# Side-chain swaps in a minibinder against molybdopterin-binding protein

The target is molybdopterin-binding protein.

Target sequence: MKVSARNKLAGTVKEVRLGAVMAIVKVQVGDNIVEAAITKDSAEDLGLKAGDQVTAMIKSTSVMIMK

Starting minibinder sequence: SSEEKEDNIIKNMSDKELRKKFEKAFEEIEKEFDISPEDEAFLKEAMEPMFKIFKKGKAFKVLRDSEQMAKGYPDQEVIKFMVKLAKKVIRLVQ

Structure prediction before any mutation:
Amino acid sequence: MKVSARNKLAGTVKEVRLGAVMAIVKVQVGDNIVEAAITKDSAEDLGLKAGDQVTAMIKSTSVMIMK
Amino acid sequence: SSEEKEDNIIKNMSDKELRKKFEKAFEEIEKEFDISPEDEAFLKEAMEPMFKIFKKGKAFKVLRDSEQMAKGYPDQEVIKFMVKLAKKVIRLVQ
């Protein structure tokens, strides 16, 4: 059984930038912006647009801490 | 234009030959970048739609769109990789 993403951050899509291959999605989570790089196809399949309520999902092993 | 002529050359390559160019370019750029396994997986997934657009004779459109994105998102290493990949495949065809 695979371990799912442990960090699930509810937020609002602030920006969707579509390129030919890639999309950049900025999600407002409280006072912070989470920026995701996904394929253009994924962004279109999800119908992402500014104002959408979404959940940013991050594997715990991908979170780095700096003090 | 010179870009239109090069796009036509790429469009007319066999799928097998163009895929070899993509694989060679990817390997060479990986030597220059310290990319995470997640970024590598994403980039490998993105290579197929890039290949398909190249086969439609629109390689320079991908390059220019990627360059524009790199200007807007300078901290996204995957975009920098995509720019280098498009450039290198175009050069390998020349």

All structures and changes in binding described here are computed predictions rather than measurements.

## 1. F42→N

The swap F42→N, in binder helix 3, is predicted to be neutral, so the starting design remains the baseline, the best design so far. F42 lies against target M22, A37, I38 and T39, whereas asparagine only grazes A37. Binder V78 also loses target M22, but new contacts may compensate: binder M50 and V62 meet target V21, and binder M69 meets target I24.

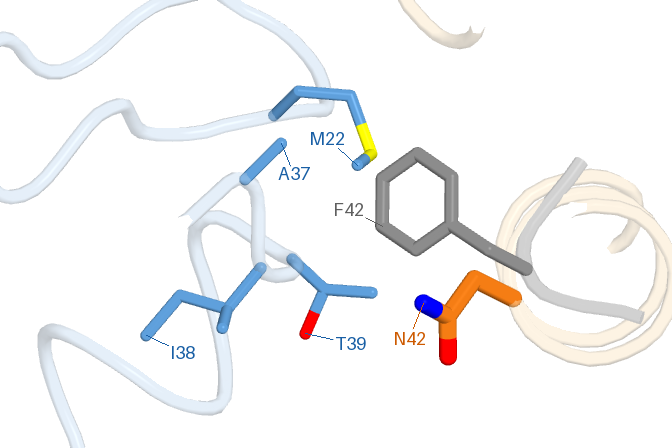
F42→N beside target M22, A37, I38 and T39, with the old side chain gray, the new one orange and target residues blue. In every panel, a dashed line is a polar contact in that particular model; the text goes by what most predictions agree on, which may be fewer bonds.

## 2. M69→K

With M69→K in helix 4, the design is predicted to bind far more weakly, and the swap is dropped. Methionine rests on target M22 and A23, while lysine cannot be placed reliably. The cost of burying a charge against these nonpolar residues may contribute.

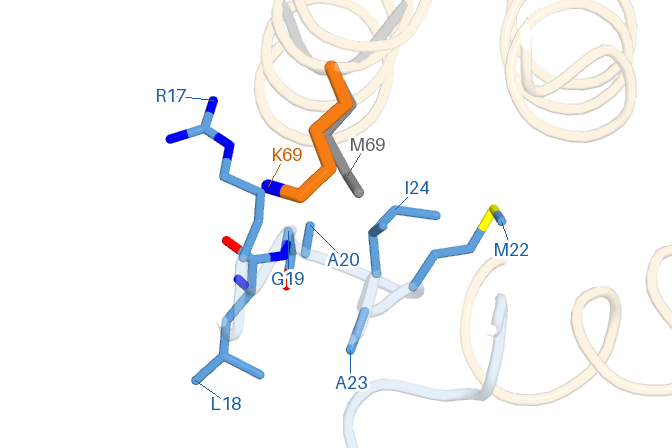
M69→K laid onto the earlier design's pose, with target R17, G19, M22, A23 and I24 among the residues drawn.

## 3. Y73→K

Y73→K, in the loop after helix 4, gives a poorer predicted binder and is not kept. Tyrosine hydrogen-bonds to target E15 and lies against R17, I24 and K26. The position of lysine is uncertain, but a flexible, positive chain plausibly substitutes poorly for a broad ring beside two basic target residues.

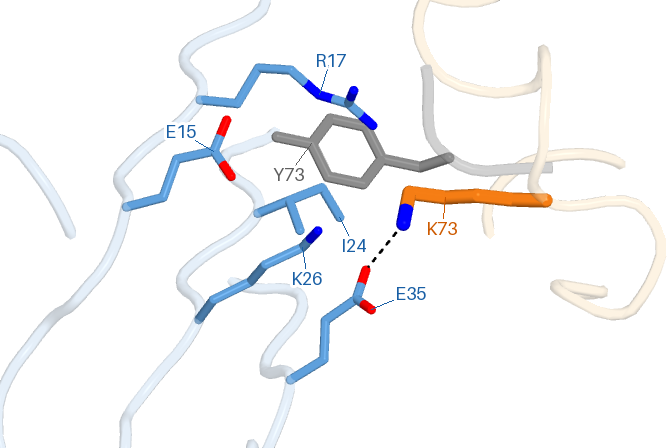
Y73→K with target E15, R17, I24, K26 and E35.

## 4. M69→Y

The predicted effect of M69→Y is negative, so methionine stays in helix 4. Its contacts with target M22 and A23 give way to a tyrosine with no well-defined placement. Taken with the lysine result, this suggests that the site prefers a side chain that is both nonpolar and pliable.

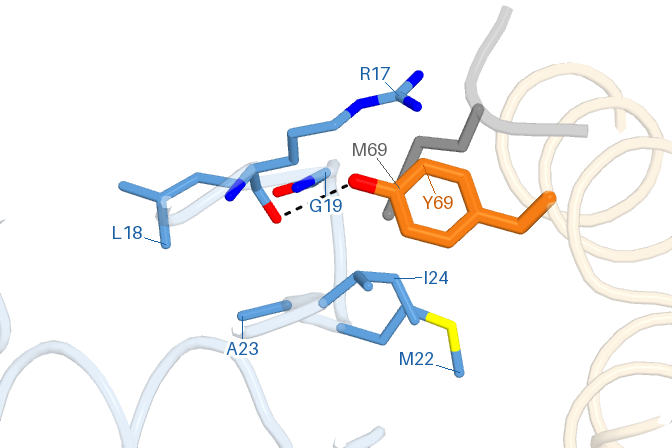
M69→Y with target R17, L18, G19, M22, A23 and I24.

## 5. G72→E

The design carrying G72→E, at the end of helix 4, is predicted to bind far more tightly and becomes the baseline. Glycine has no persistent target contact, whereas glutamate forms a salt bridge with target R17. Binder D65 now pairs with the same arginine, and binder M50 and V62 settle against target V21. Charge complementarity probably drives the gain, though replacing glycine may also steady the helix.

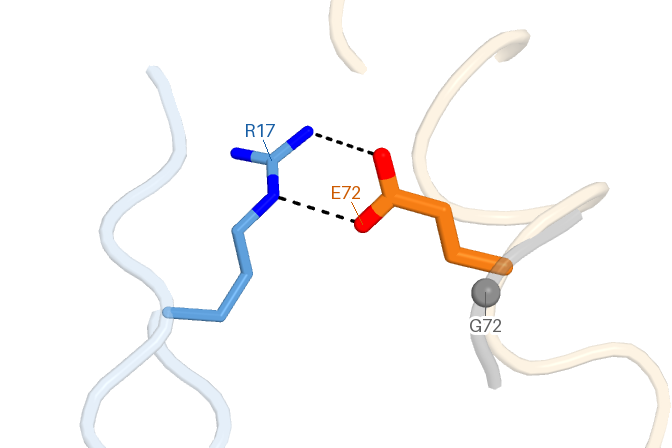
G72→E with target R17.

## 6. Y73→Q

Y73→Q is predicted to be strongly deleterious and is discarded. In the current baseline, this loop tyrosine covers target R17 and I24, but glutamine retains only I24. Binder Q76 also loses its contact with target I24 and its hydrogen bond to target E35, while binder F42 leaves target A37. The ring may therefore help position the surrounding loop.

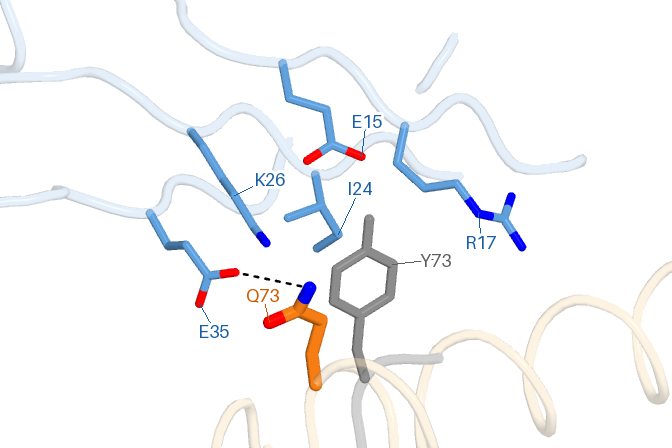
Y73→Q with target E15, R17, I24, K26 and E35.

## 7. P49→S

P49→S, in helix 3, yields a better predicted binder and is carried forward. Proline only brushes target V21 and D41, whereas serine hydrogen-bonds to D41. This bond, perhaps helped by removing a proline from a helix, appears to outweigh the lost contacts of binder I79 with target M22 and binder M82 with target V21.

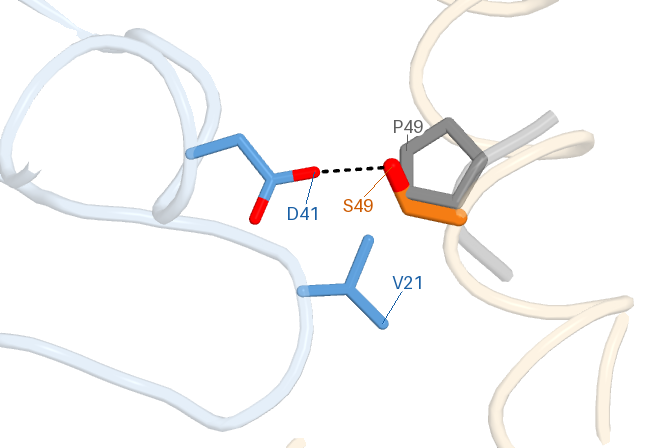
P49→S with target V21 and D41.

## 8. I53→L

Predicted binding is essentially unchanged by I53→L in helix 3, and the baseline stands. Isoleucine skims the target loop at A20 and V21, while leucine sits more fully against A20. The two side chains share size and nonpolar character, which may be why the difference matters little.

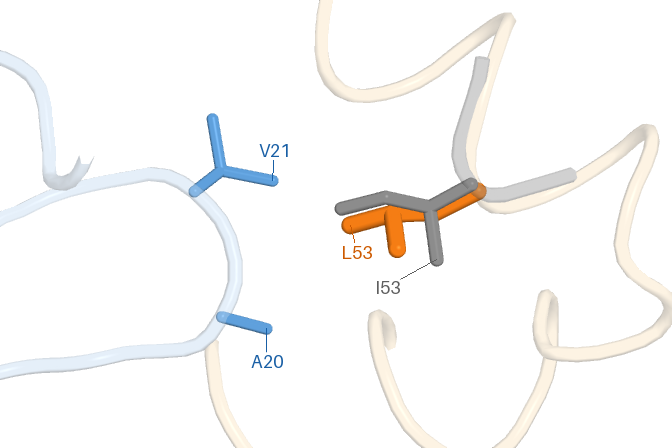
I53→L with target A20 and V21.

## 9. M50→L

M50→L, also in helix 3, is predicted to be neutral and is not adopted. Leucine turns a marginal contact with target V21 into closer packing, and binder V62 reaches target A20. However, binder M82 loses target M22, so the changes may cancel.

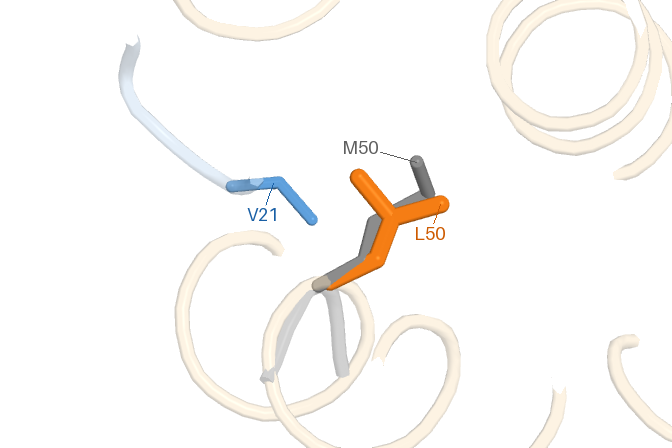
M50→L with target V21.

## 10. Y73→N

With Y73→N in the loop, the design is predicted to bind worse, and tyrosine is retained. Asparagine keeps target I24 but gives up R17, while binder M69 gains target A23 and binder I79 regains target M22. Lysine, glutamine and asparagine all fall short here, suggesting that the broad aromatic surface matters.

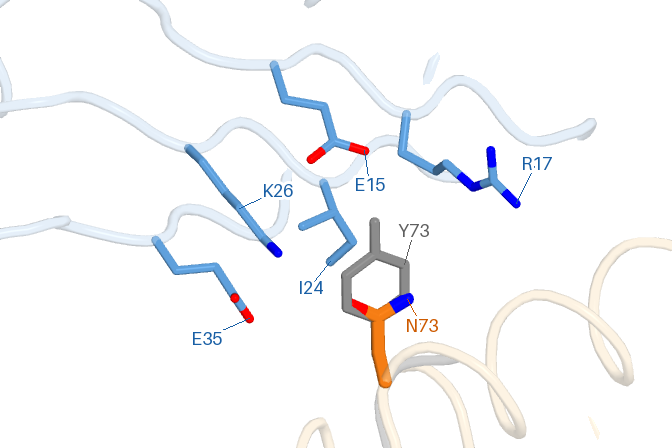
Y73→N with target E15, R17, I24, K26 and E35.

## 11. M82→V

The helix 5 swap M82→V has no appreciable predicted effect and is left out. Both residues contact target M22, and with valine, binder M69 gains target A23 and binder I79 gains target M22. A smaller nonpolar side chain thus seems adequate, without offering an advantage.

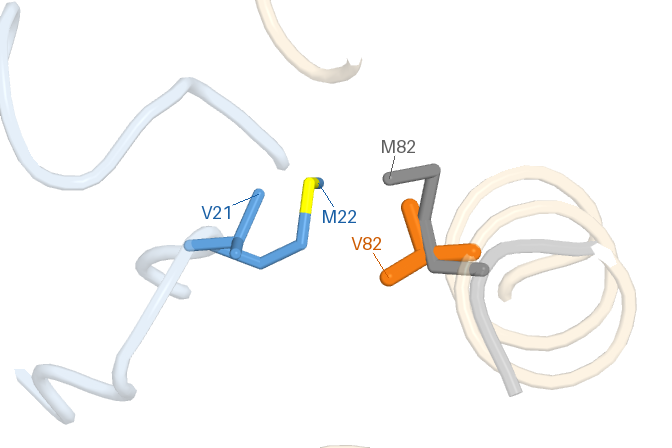
M82→V with target V21 and M22.

## 12. F42→M

The predicted effect of F42→M in helix 3 is positive, and it joins the baseline. Methionine keeps the contacts of phenylalanine with target M22 and T39 but gives up A37 and I38. Meanwhile, binder M69 shifts from target M22 to G19. These contacts do not readily explain the improvement, although the neutral asparagine swap likewise suggests that the ring is dispensable.

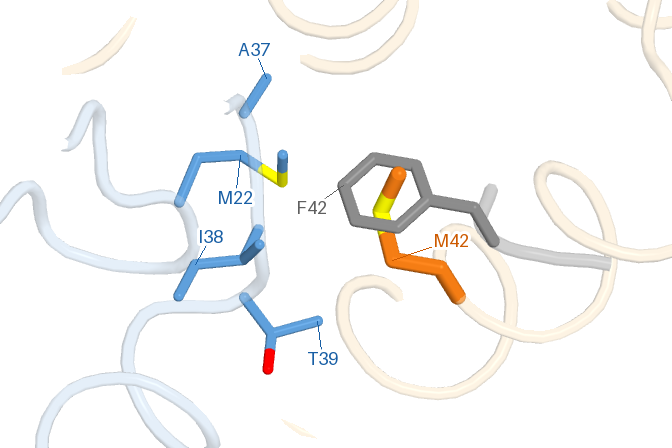
F42→M with target M22, A37, I38 and T39.

## 13. I53→L

Repeated on the baseline containing M42, I53→L is again predicted to be neutral, and isoleucine stays. Here either side chain reaches from helix 3 to target A20, consistent with a nonpolar contact that is insensitive to where the chain branches.

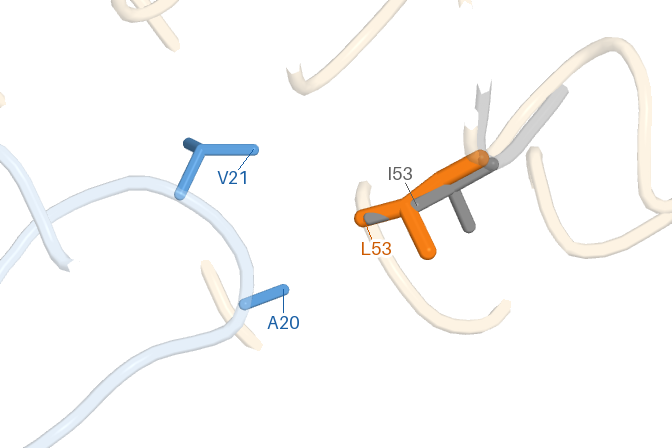
I53→L beside target A20 and V21.

## 14. A46→I

A46→I, in helix 3, makes a far poorer predicted binder and is rejected. Alanine lightly touches target V21, M22 and T39, whereas isoleucine presses on M22. Binder V62 gains target V21 and binder M69 regains target M22, but binder M42 loses target T39 and binder I53 loses target A20. Since the losses flank the swap along the same helix, the added bulk may be wedging that helix out of place.

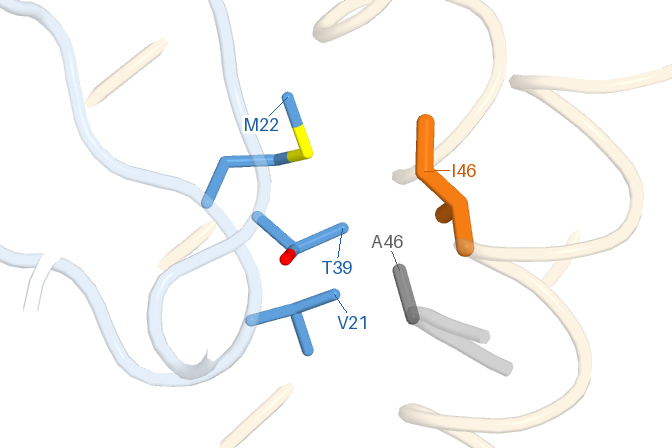
A46→I with target V21, M22 and T39.

## 15. I29→V

The design with I29→V in helix 2 is predicted to bind about as well as the baseline, which is kept. Neither residue maintains contact with the target, so removing a methyl group here probably leaves the interface undisturbed.

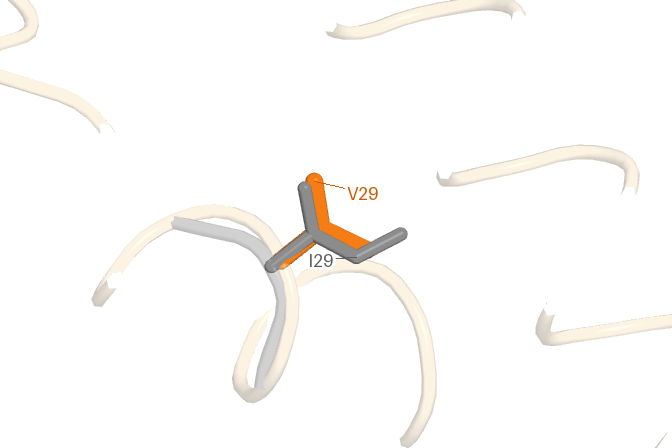
I29→V, with no target residue near enough to be drawn.

## 16. K61→A

K61→A, in helix 4, is predicted to be neutral and is not carried forward. Neither lysine nor alanine engages the target consistently, which suggests that this positive charge contributes little to recognition.

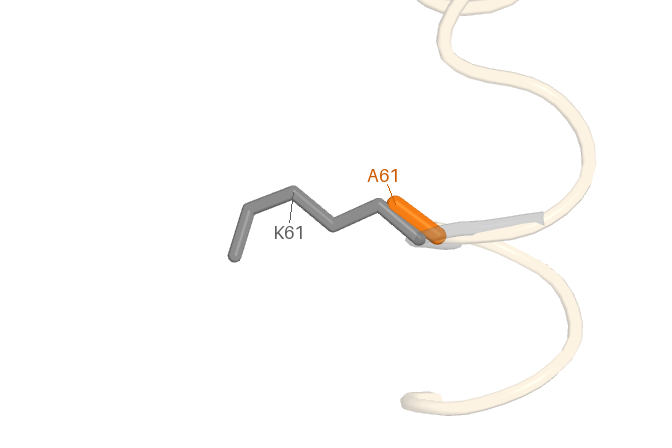
K61→A, with no target residue close enough to show.

## The resulting design and the target's preferences

The best design overall carries F42→M + P49→S + G72→E. It is predicted to bind far better than the starting design, and its interface is modelled with confidence.

Final sequence: SSEEKEDNIIKNMSDKELRKKFEKAFEEIEKEFDISPEDEAMLKEAMESMFKIFKKGKAFKVLRDSEQMAKEYPDQEVIKFMVKLAKKVIRLVQ

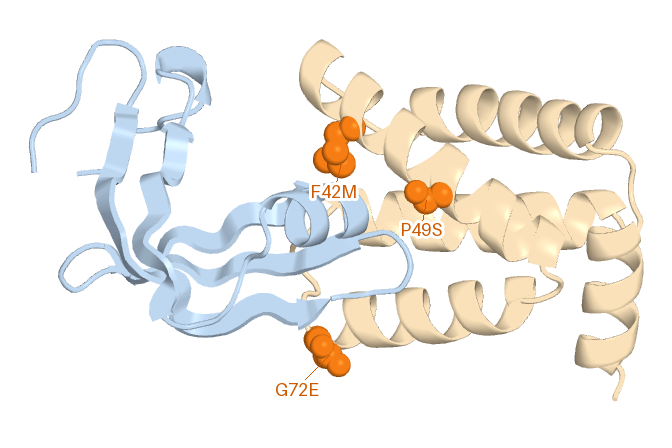
The whole final complex, with the target pale blue, the binder pale orange and the side chains that differ from the start shown as orange spheres.

The predictions favor a nonpolar face over the target's A20, V21, M22 and I24. Binder I53 and M50 cover target A20 and V21, respectively. Binder M42, V78 and M82 gather around target M22, and binder I79 meets target I24. Methionine is preferred to phenylalanine at position 42, while leucine at 50 or 53 and valine at 82 are tolerated without predicted benefit.

Around this face, the predictions favor matched polar partners, above all glutamate at binder position 72, which joins binder D65 in pairing with target R17. Serine is favored over proline at 49, where it hydrogen-bonds to target D41. Tyrosine suits position 73, covering target R17 and I24 and hydrogen-bonding to target E15. Binder E38 forms a salt bridge with target K59, binder Q76 hydrogen-bonds to target E35, and binder E45 rests on target T39, though no swap tests these directly.

The predictions argue against lysine or tyrosine in place of binder M69, against lysine or an amide side chain in place of Y73, and against the bulk of isoleucine at position 46, where a small alanine appears to fit the target better.